# Reviewing a nanobody against a Nitrososphaerota C2H2-type domain-containing protein

A methionine on a helix of the target, a C2H2-type domain-containing protein from Nitrososphaerota, offered a flexible, nonpolar side chain around which the starting nanobody gathered. All structures and binding outcomes here were predicted, and none was checked by experiment.

Target sequence: MELIRIRLNWRENATRLAAKLMERLAPLAIMPVIKHSEIVLDDTSAAEKPQLNQLYNLIPTLLRESGISYRSIRVFRDRIEVDDRKPARLSAEPELFICPHCGFVTPYEEEYWNHVKIHYIGF

Starting nanobody: EVQLVESGGGQVETGGSLRLSCQASGSVSSILHIAWFRQRPGKEREFVATIDIRNGGTTYGSSVKGRFTISRDNAKSTVYLQMNSLKPEDTAVYYCYALSITGESWGQGTQVTVSS

This is the structural model for those sequences.
Amino acid sequence: MELIRIRLNWRENATRLAAKLMERLAPLAIMPVIKHSEIVLDDTSAAEKPQLNQLYNLIPTLLRESGISYRSIRVFRDRIEVDDRKPARLSAEPELFICPHCGFVTPYEEEYWNHVKIHYIGF
Amino acid sequence: EVQLVESGGGQVETGGSLRLSCQASGSVSSILHIAWFRQRPGKEREFVATIDIRNGGTTYGSSVKGRFTISRDNAKSTVYLQMNSLKPEDTAVYYCYALSITGESWGQGTQVTVSS
Repeated sequence: MELIRIRLNWRENATRLAAKLMERLAPLAIMPVIKHSEIVLDDTSAAEKPQLNQLYNLIPTLLRESGISYRSIRVFRDRIEVDDRKPARLSAEPELFICPHCGFVTPYEEEYWNHVKIHYIGF
Repeated sequence: EVQLVESGGGQVETGGSLRLSCQASGSVSSILHIAWFRQRPGKEREFVATIDIRNGGTTYGSSVKGRFTISRDNAKSTVYLQMNSLKPEDTAVYYCYALSITGESWGQGTQVTVSS
């Protein structure tokens, strides 16, 4: 059986949703692996496979907890498609550099790169 | 790419304690969760605990809740598993796992043996 996928339009939204899914699904040994803007539910270690109807009922809650705006959620045989809206951070007029790790904002590229380096020293 | 190295495994008597460490390297800023899994002899891999790296939220498997504590040291890019009140059924190879923005990584595992 093919793995269930959750497809979103925006990578940042998929990242936020995957972190919430990890919290809920890792206890079932289901891992929400991110591939760009799609989350693949790796269930190779799970005793019970994820069910589309349970995910469909769970996902709206996790989207709201993650601050993800969306128009619709559709269920297919092997995937759920979320029609998510562009993350608010990405809709800003981008003459700013925004750290993807912590949200630090600066108009100066050199300051941005100096800041980003701190994330590689530790978490 | 994220690399994970476990340490701290060993042999301990029933009722004892051990602390496992999982040190991450590489693209550590991309890590969303670090988790521990274990595989007991002849059994499937079992979830132990996970920690959300950004907000510190933790989740535990039912068999270890109340006895094990997962924690992080952000400056050292290290996650710990404190294992108290150990039982023979905790004997397993313990694996560190990372979910990152670009995929997943597993450590090589560390053996924990709890003797009667």

Numbering is sequential along each chain, without an antibody scheme. The methionine, target Met22, met binder His33 in CDR1 and Tyr97 and Leu99 in CDR3. In the binder's framework, Phe37 lay against target Ala29 and Met31, and Phe47 against target Ala26 and Pro27. Another group of binder residues surrounded the target's terminal Phe123.

Each mutant was built on and compared with the parent, the best design at that point. All changes were in the binder.

## 1. Gly57Tyr + Glu104Ser

Computed for Gly57Tyr + Glu104Ser: tighter binding. In CDR2, Tyr57 reached target Glu23, where glycine had made no lasting contact. In CDR3, Ser104 gave up most of the packing on target Val33 but removed a negative charge near target Asp42. Binder Leu99 also gained contact with target Ile34. Added packing or reduced repulsion may have helped, and both changes were carried forward.

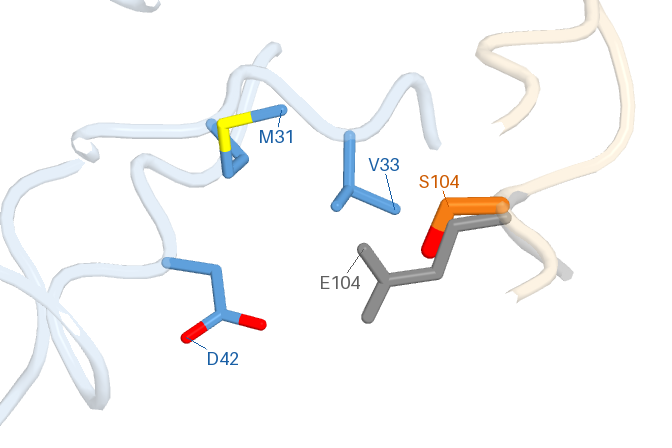
Glu104Ser beside target Met31, Val33 and Asp42, with the old side chain gray, the new one orange and target residues blue. Dashes in these pictures mark polar contacts in a single prediction; the text follows the consensus of the predictions, so the two can differ.

## 2. Ser29Gln + Thr59Tyr

For Ser29Gln + Thr59Tyr, the predicted call was far worse. Gln29 in CDR1 settled against target Trp113, which serine had only brushed. Tyr59 in CDR2 turned a faint contact with target Glu23 into packing and a hydrogen bond, while binder Tyr57 lost its contact there. The tyrosines may have competed for that glutamate.

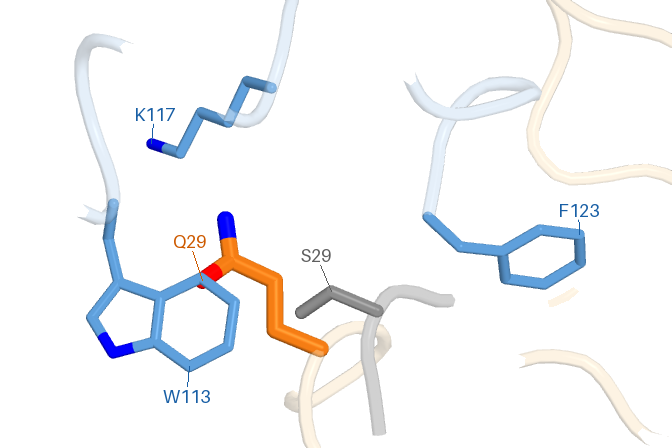
Ser29Gln with target Trp113, Lys117 and Phe123.

## 3. Ser27Glu + Tyr97Ile

Ser27Glu + Tyr97Ile, placed in the parent, shifted predicted binding very unfavorably. Position 27 in CDR1 had no stable contact before or after. Ile97 kept target Met31 but lost target Met22, and the binder moved. A shorter, branched side chain probably could not span the methionines as the ring had.

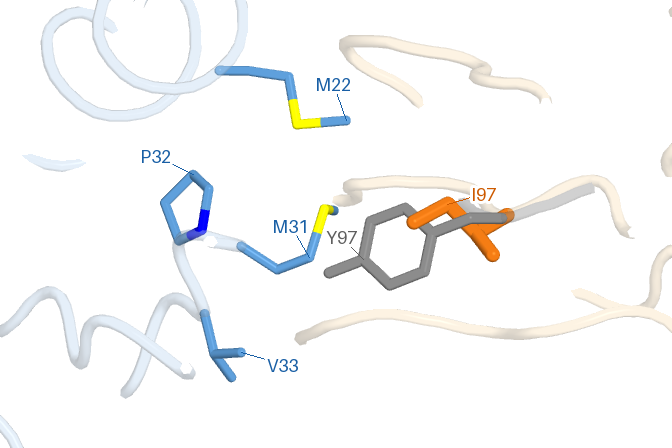
Tyr97Ile with target Met22, Met31, Pro32 and Val33.

## 4. Val28Thr + Leu32Ala

Val28Thr + Leu32Ala left the modelled hold on the target much looser. In CDR1, Thr28 lost valine's light touch on target Gly122 and Phe123, and Ala32 scarcely reached target Thr15, where leucine had rested. Binder Phe37 also left target Ala29. New contacts with target Arg11, Glu23 and Pro32 did not compensate, suggesting that the lost nonpolar bulk mattered.

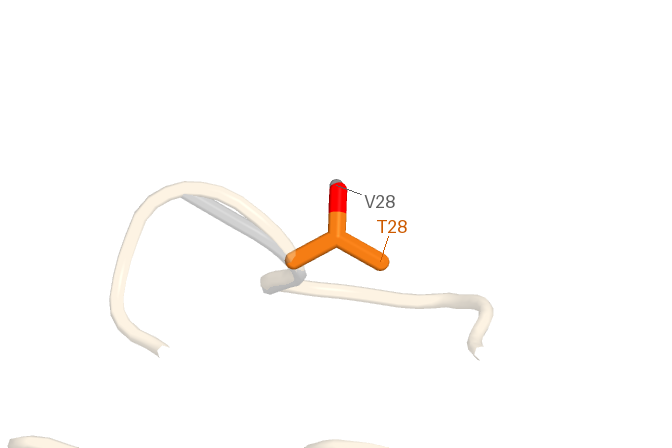
Val28Thr, with the old binder laid onto the new pose and no target residue near enough to draw.

## 5. Asp52Lys + Ile101Tyr

Summary for Asp52Lys + Ile101Tyr: a large predicted setback. Asp52 in CDR2 had sat near the like-charged target Glu23, and Ile101 in CDR3 against target Thr15. Although lysine offered a complementary charge, the mutant could not be placed reliably, so the cause remained unclear.

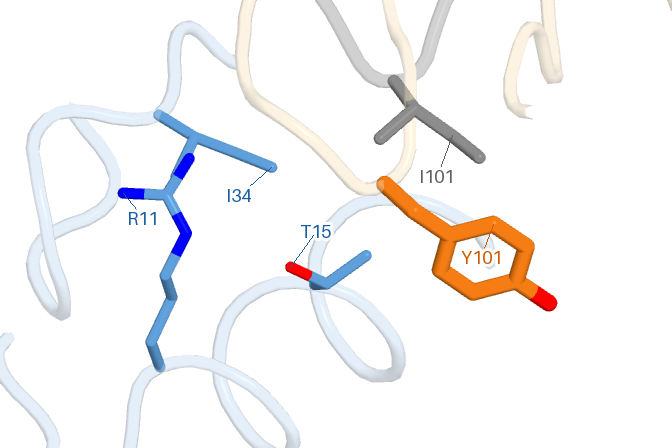
Ile101Tyr with target Arg11, Thr15 and Ile34.

## 6. Leu32Glu + Ile53Val

Computed for Leu32Glu + Ile53Val: much weaker binding. Leu32 had covered target Thr15, and Ile53 in CDR2 had met target Phe123. No dependable pose emerged. Burying a carboxylate in place of leucine was plausibly costly, though the shorter valine may have contributed.

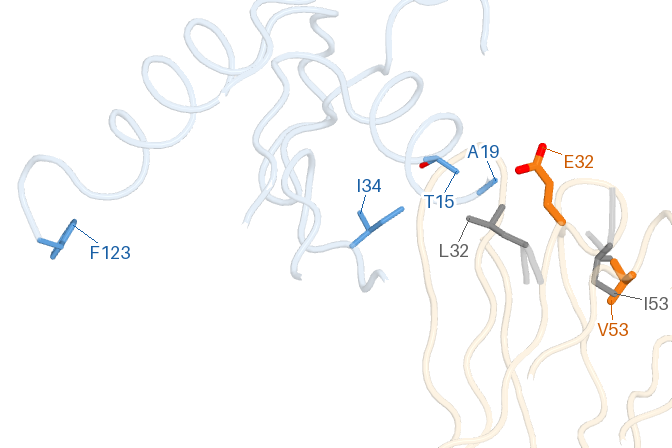
Leu32Glu + Ile53Val with target Thr15, Ala19, Ile34 and Phe123.

## 7. Ser27Pro + Leu32Asn

The predicted call on Ser27Pro + Leu32Asn was far worse, with no trustworthy pose. Ser27 had no steady contact to lose, which cast suspicion on putting polar asparagine against target Thr15. Proline could also have distorted CDR1.

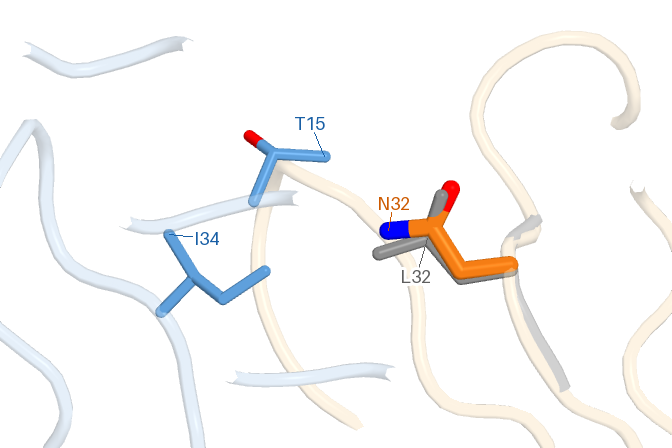
Leu32Asn laid onto the parent's pose, with target Thr15 and Ile34.

## 8. Tyr97Phe + Thr102Glu

In the parent, Tyr97Phe + Thr102Glu shifted predicted binding favorably. Phe97 kept target Met22 and Met31 without the hydroxyl. Where Thr102 in CDR3 had only grazed target Ile34, Glu102 formed a salt bridge with target Arg11, lay against target Lys35 and hydrogen-bonded to the backbone of target His36.

Binder Gly103 gained a backbone-to-backbone hydrogen bond with target Ile34, and binder Ser104 closed onto target Val33, although binder Leu99 left target Ile34. The glutamate's fit to this basic patch seemed the likelier cause, but it was not tested alone. Both changes were kept.

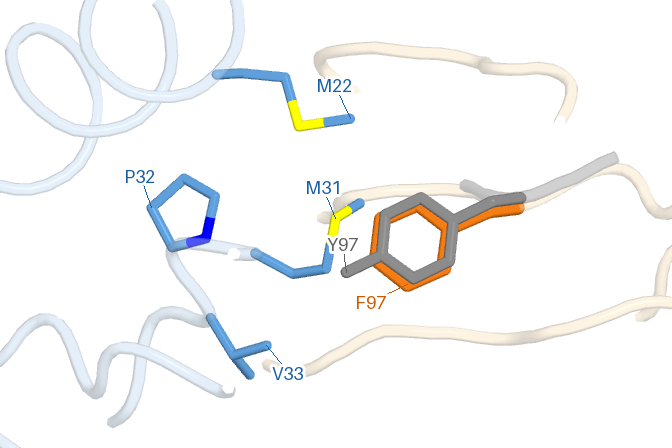
Tyr97Phe with target Met22, Met31, Pro32 and Val33.

## 9. Thr50Ile + Tyr57Ile

Thr50Ile + Tyr57Ile left the predicted hold far looser than the parent's. In CDR2, Thr50 had skimmed target Met22 and Tyr57 had leaned on target Glu23. The mutant had no credible placement, so contacts could not show which isoleucine was responsible.

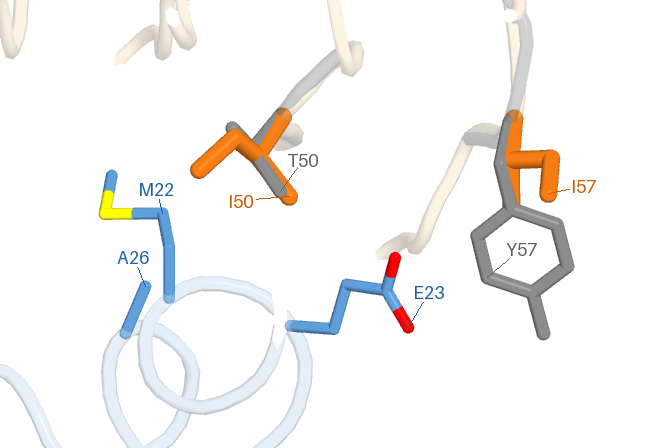
Thr50Ile + Tyr57Ile laid onto the parent's pose, with target Met22, Glu23 and Ala26.

## 10. Ile101Phe + Ser104Asp

Ile101Phe + Ser104Asp amounted to a large predicted setback. Phe101 replaced light contacts with packing on target Glu12 and Thr15, and its backbone hydrogen-bonded to target Arg11. However, the pose moved, Asp104 nearly lost target Val33, and binder Phe37 left target Ala29. Binder Glu102 lost its salt bridge and its contact with target Lys35, so the local gain apparently came at its neighbors' expense.

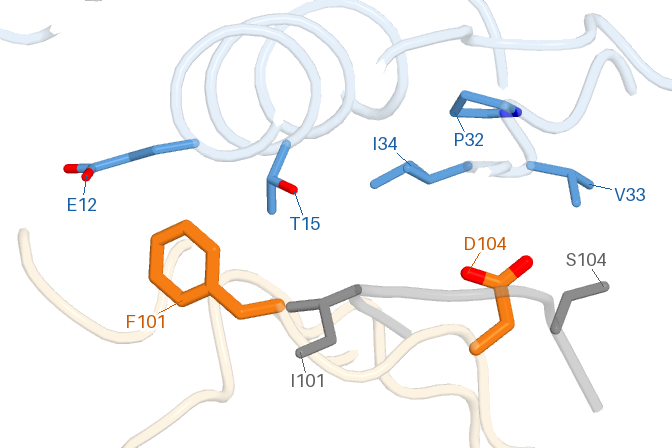
Ile101Phe + Ser104Asp with target Glu12, Thr15, Pro32, Val33 and Ile34.

## 11. Leu32Phe + Phe97Tyr

Computed for Leu32Phe + Phe97Tyr: essentially unaltered binding. Phe32 kept target Thr15 and added target Ala18, Ala19 and Ile34, while Tyr97 still spanned the methionines. Contacts grew near the target's C-terminus, but binder Phe37 lost target Ala29 and binder Leu99 lost target Ala18. Gains and losses may have cancelled, and the parent was retained.

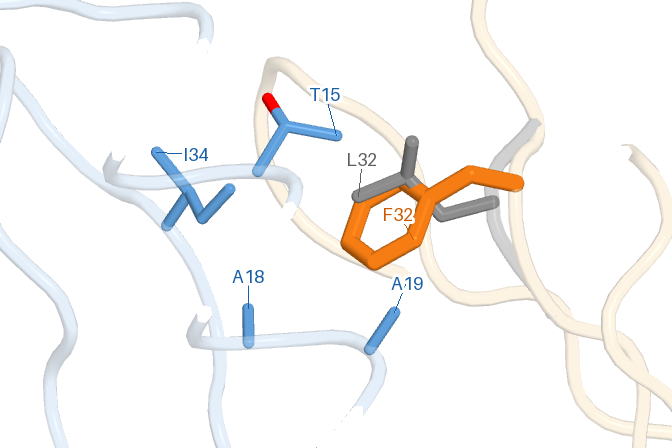
Leu32Phe with target Thr15, Ala18, Ala19 and Ile34, the old binder laid onto the new pose.

## 12. His33Thr + Ser104Ile

For His33Thr + Ser104Ile, the predicted call was far worse. His33 had hydrogen-bonded to the backbone of target Ala19 and nestled against that residue and target Met22, while Ser104 had met target Val33. No reliable pose remained. Threonine was perhaps too short to replace the histidine ring, though Ile104 could have shared the blame.

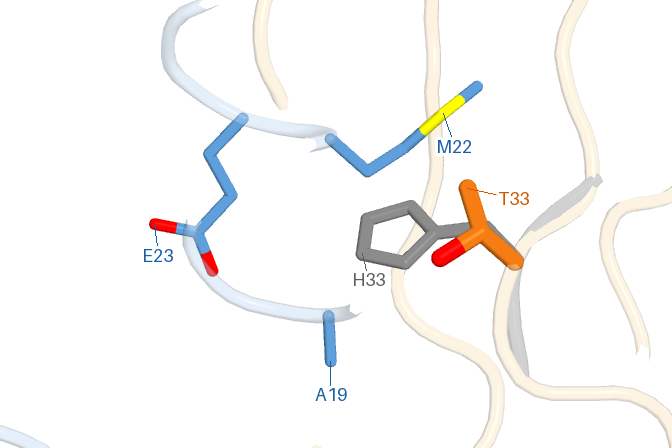
His33Thr laid onto the parent's pose, with target Ala19, Met22 and Glu23.

## 13. Leu99Val + Gly103Ser

Leu99Val + Gly103Ser shifted the parent's predicted binding very unfavorably and left the pose uncertain. Leu99 had fitted among target Ala18, Met22 and Pro32, and Gly103 had paired with the backbone of target Ile34. Valine may have underfilled the nonpolar patch, and serine may have hindered the close backbone approach.

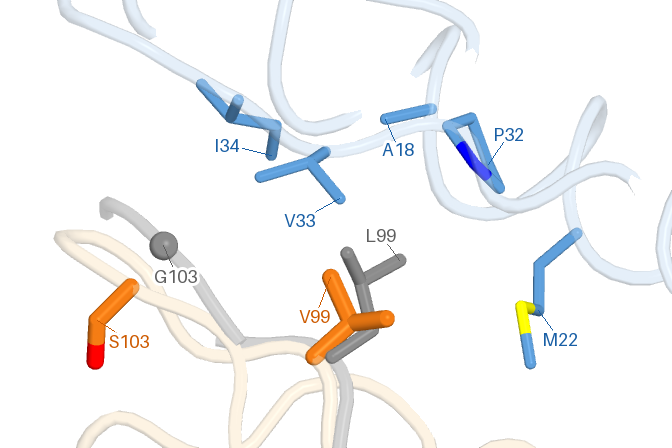
Leu99Val + Gly103Ser laid onto the parent's pose, with target Ala18, Met22, Pro32, Val33 and Ile34.

## 14. Leu32Glu + Phe97Tyr

Leu32Glu + Phe97Tyr left the expected hold much looser. Leu32 had rested on target Thr15 and Phe97 on the methionines, but this mutant found no convincing pose. It differed from mutant 11 only in having glutamate instead of phenylalanine at position 32. That singled out Glu32, presumably because its charge suited the largely nonpolar surface poorly.

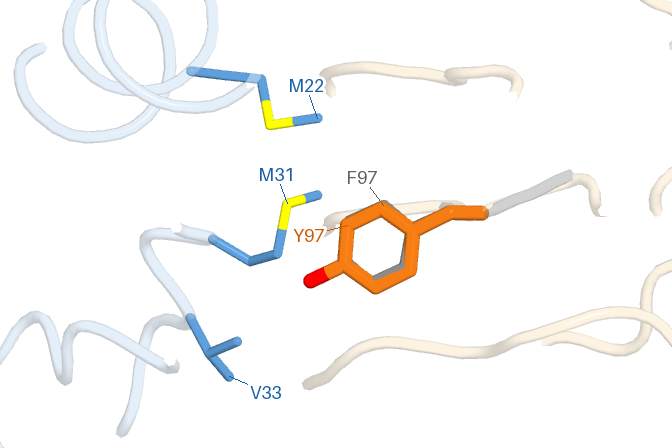
Phe97Tyr laid onto the parent's pose, with target Met22, Met31 and Val33.

## 15. Tyr57Phe + Phe97Glu

Summary for Tyr57Phe + Phe97Glu: a large predicted setback, without a dependable pose. Position 57, formerly against target Glu23, lost only a hydroxyl. Position 97 exchanged the ring on target Met22 and Met31 for a charge, which seemed the more damaging change.

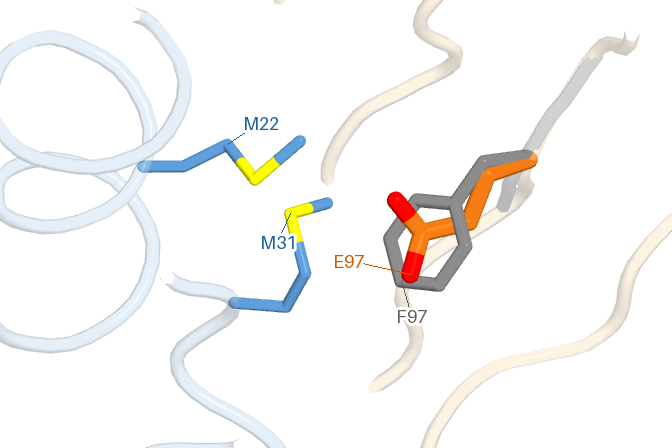
Phe97Glu laid onto the parent's pose, with target Met22 and Met31.

## 16. Ile101Gln + Ser104Tyr

Computed for Ile101Gln + Ser104Tyr: weaker binding. Gln101, like isoleucine, touched the target only lightly, and Tyr104 stayed on target Val33. Between them, binder Glu102 lost its packing on target Lys35 and its hydrogen bond to target His36, suggesting an indirect cost through the loop's shape.

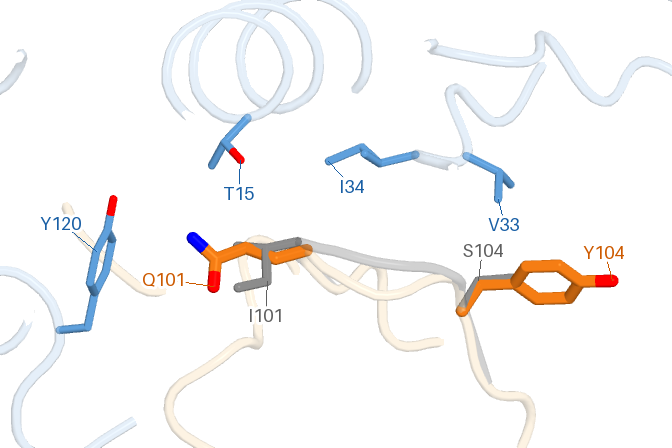
Ile101Gln + Ser104Tyr with target Thr15, Val33, Ile34 and Tyr120, the old binder laid onto the new pose.

## 17. Gly103Ser + Ser104Asp

The predicted call on Gly103Ser + Ser104Asp was worse. Ser103 lost the backbone hydrogen bond to target Ile34. Asp104 kept target Val33 but returned a negative charge to the vicinity of target Asp42. Binder Leu99 and Glu102 also slipped from target Ala18 and Lys35, respectively. Both broken backbone pairing and repulsion were plausible causes.

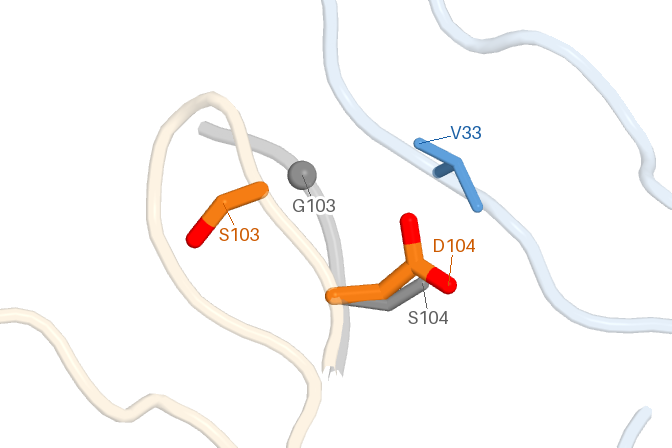
Gly103Ser + Ser104Asp with target Val33, the old binder laid onto the new pose.

## 18. Tyr57Thr + Ser100Glu

Tyr57Thr + Ser100Glu, placed in the parent, shifted predicted binding favorably. Thr57 only brushed target Glu23, where tyrosine had packed, and Glu100 in CDR3 grazed target Ile34 just as serine had. These contacts did not explain the gain, though the ring at position 57 proved dispensable here. Both changes were carried forward.

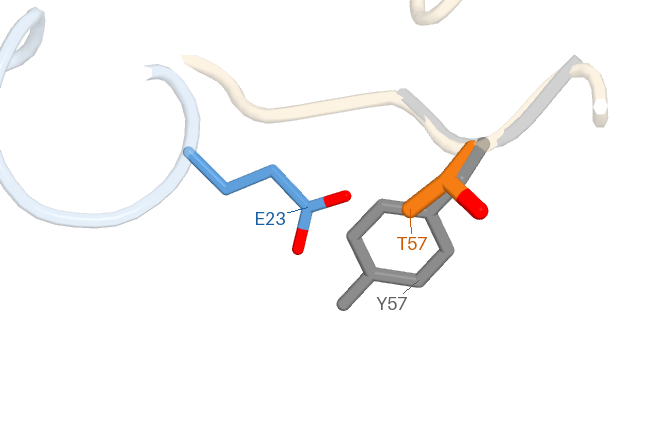
Tyr57Thr with target Glu23.

## 19. Leu99Trp + Glu102Tyr

Leu99Trp + Glu102Tyr left the modelled hold far looser, with no reliable placement. Tryptophan may have overfilled leucine's space among target Ala18, Met22 and Pro32. Tyrosine, meanwhile, lacked the charge that had paired Glu102 with target Arg11.

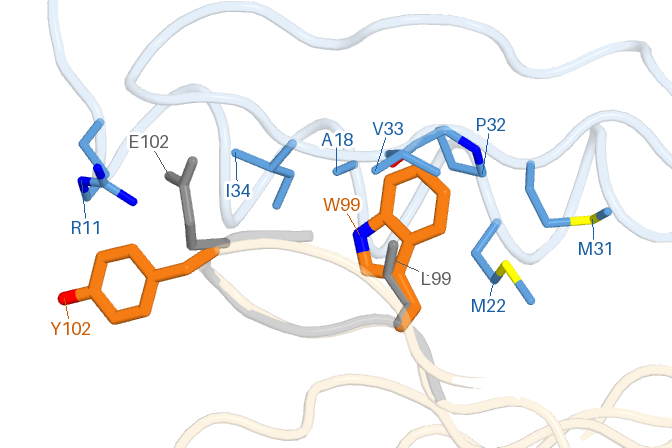
Leu99Trp + Glu102Tyr laid onto the parent's pose, with target residues including Arg11, Ala18, Met22 and Pro32.

## The resulting design

The best design was mutant 18, which differed from the start by Gly57Thr + Tyr97Phe + Ser100Glu + Thr102Glu + Glu104Ser. It was predicted to bind far better than the starting nanobody, through a confidently modelled interface.

Final sequence: EVQLVESGGGQVETGGSLRLSCQASGSVSSILHIAWFRQRPGKEREFVATIDIRNGTTTYGSSVKGRFTISRDNAKSTVYLQMNSLKPEDTAVYYCFALEIEGSSWGQGTQVTVSS

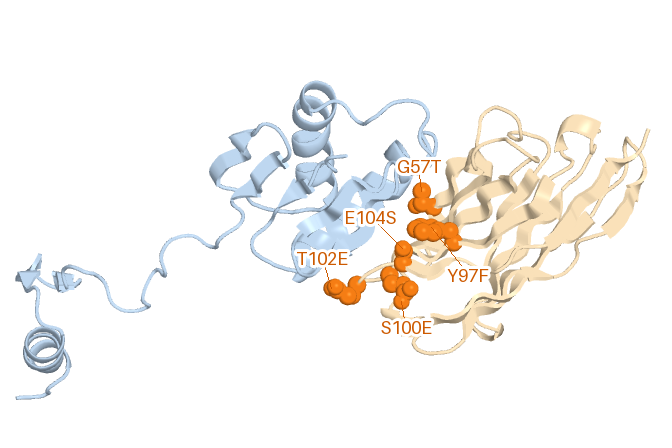
The whole final complex, with the target pale blue, the binder pale orange and side chains that differ from the start as orange spheres.

## What this target wants from a binder

The predictions favored a nonpolar core around target Met22 and Met31, supplied by an aromatic ring at binder position 97 and leucine at 99, with binder His33 bonding to the backbone of target Ala19. Binder position 32 was best served by a large hydrophobic residue, leucine or phenylalanine, against target Thr15. Framework Phe37 and Phe47, never varied, extended this surface, whereas the early contacts with target Phe123 did not persist.

In CDR3, the predictions favored glutamate at 102 facing target Arg11, glycine at 103 pairing with the strand at target Ile34, and a small, neutral serine at 104 beside target Val33.

They disfavored small or polar residues at binder position 32, loss of the ring at 97, resizing at 99, acid near target Asp42, and changes that dislodged binder Glu102. Added contacts alone did not ensure better predicted binding. Because changes came in pairs, most of these single-position preferences remained inferences.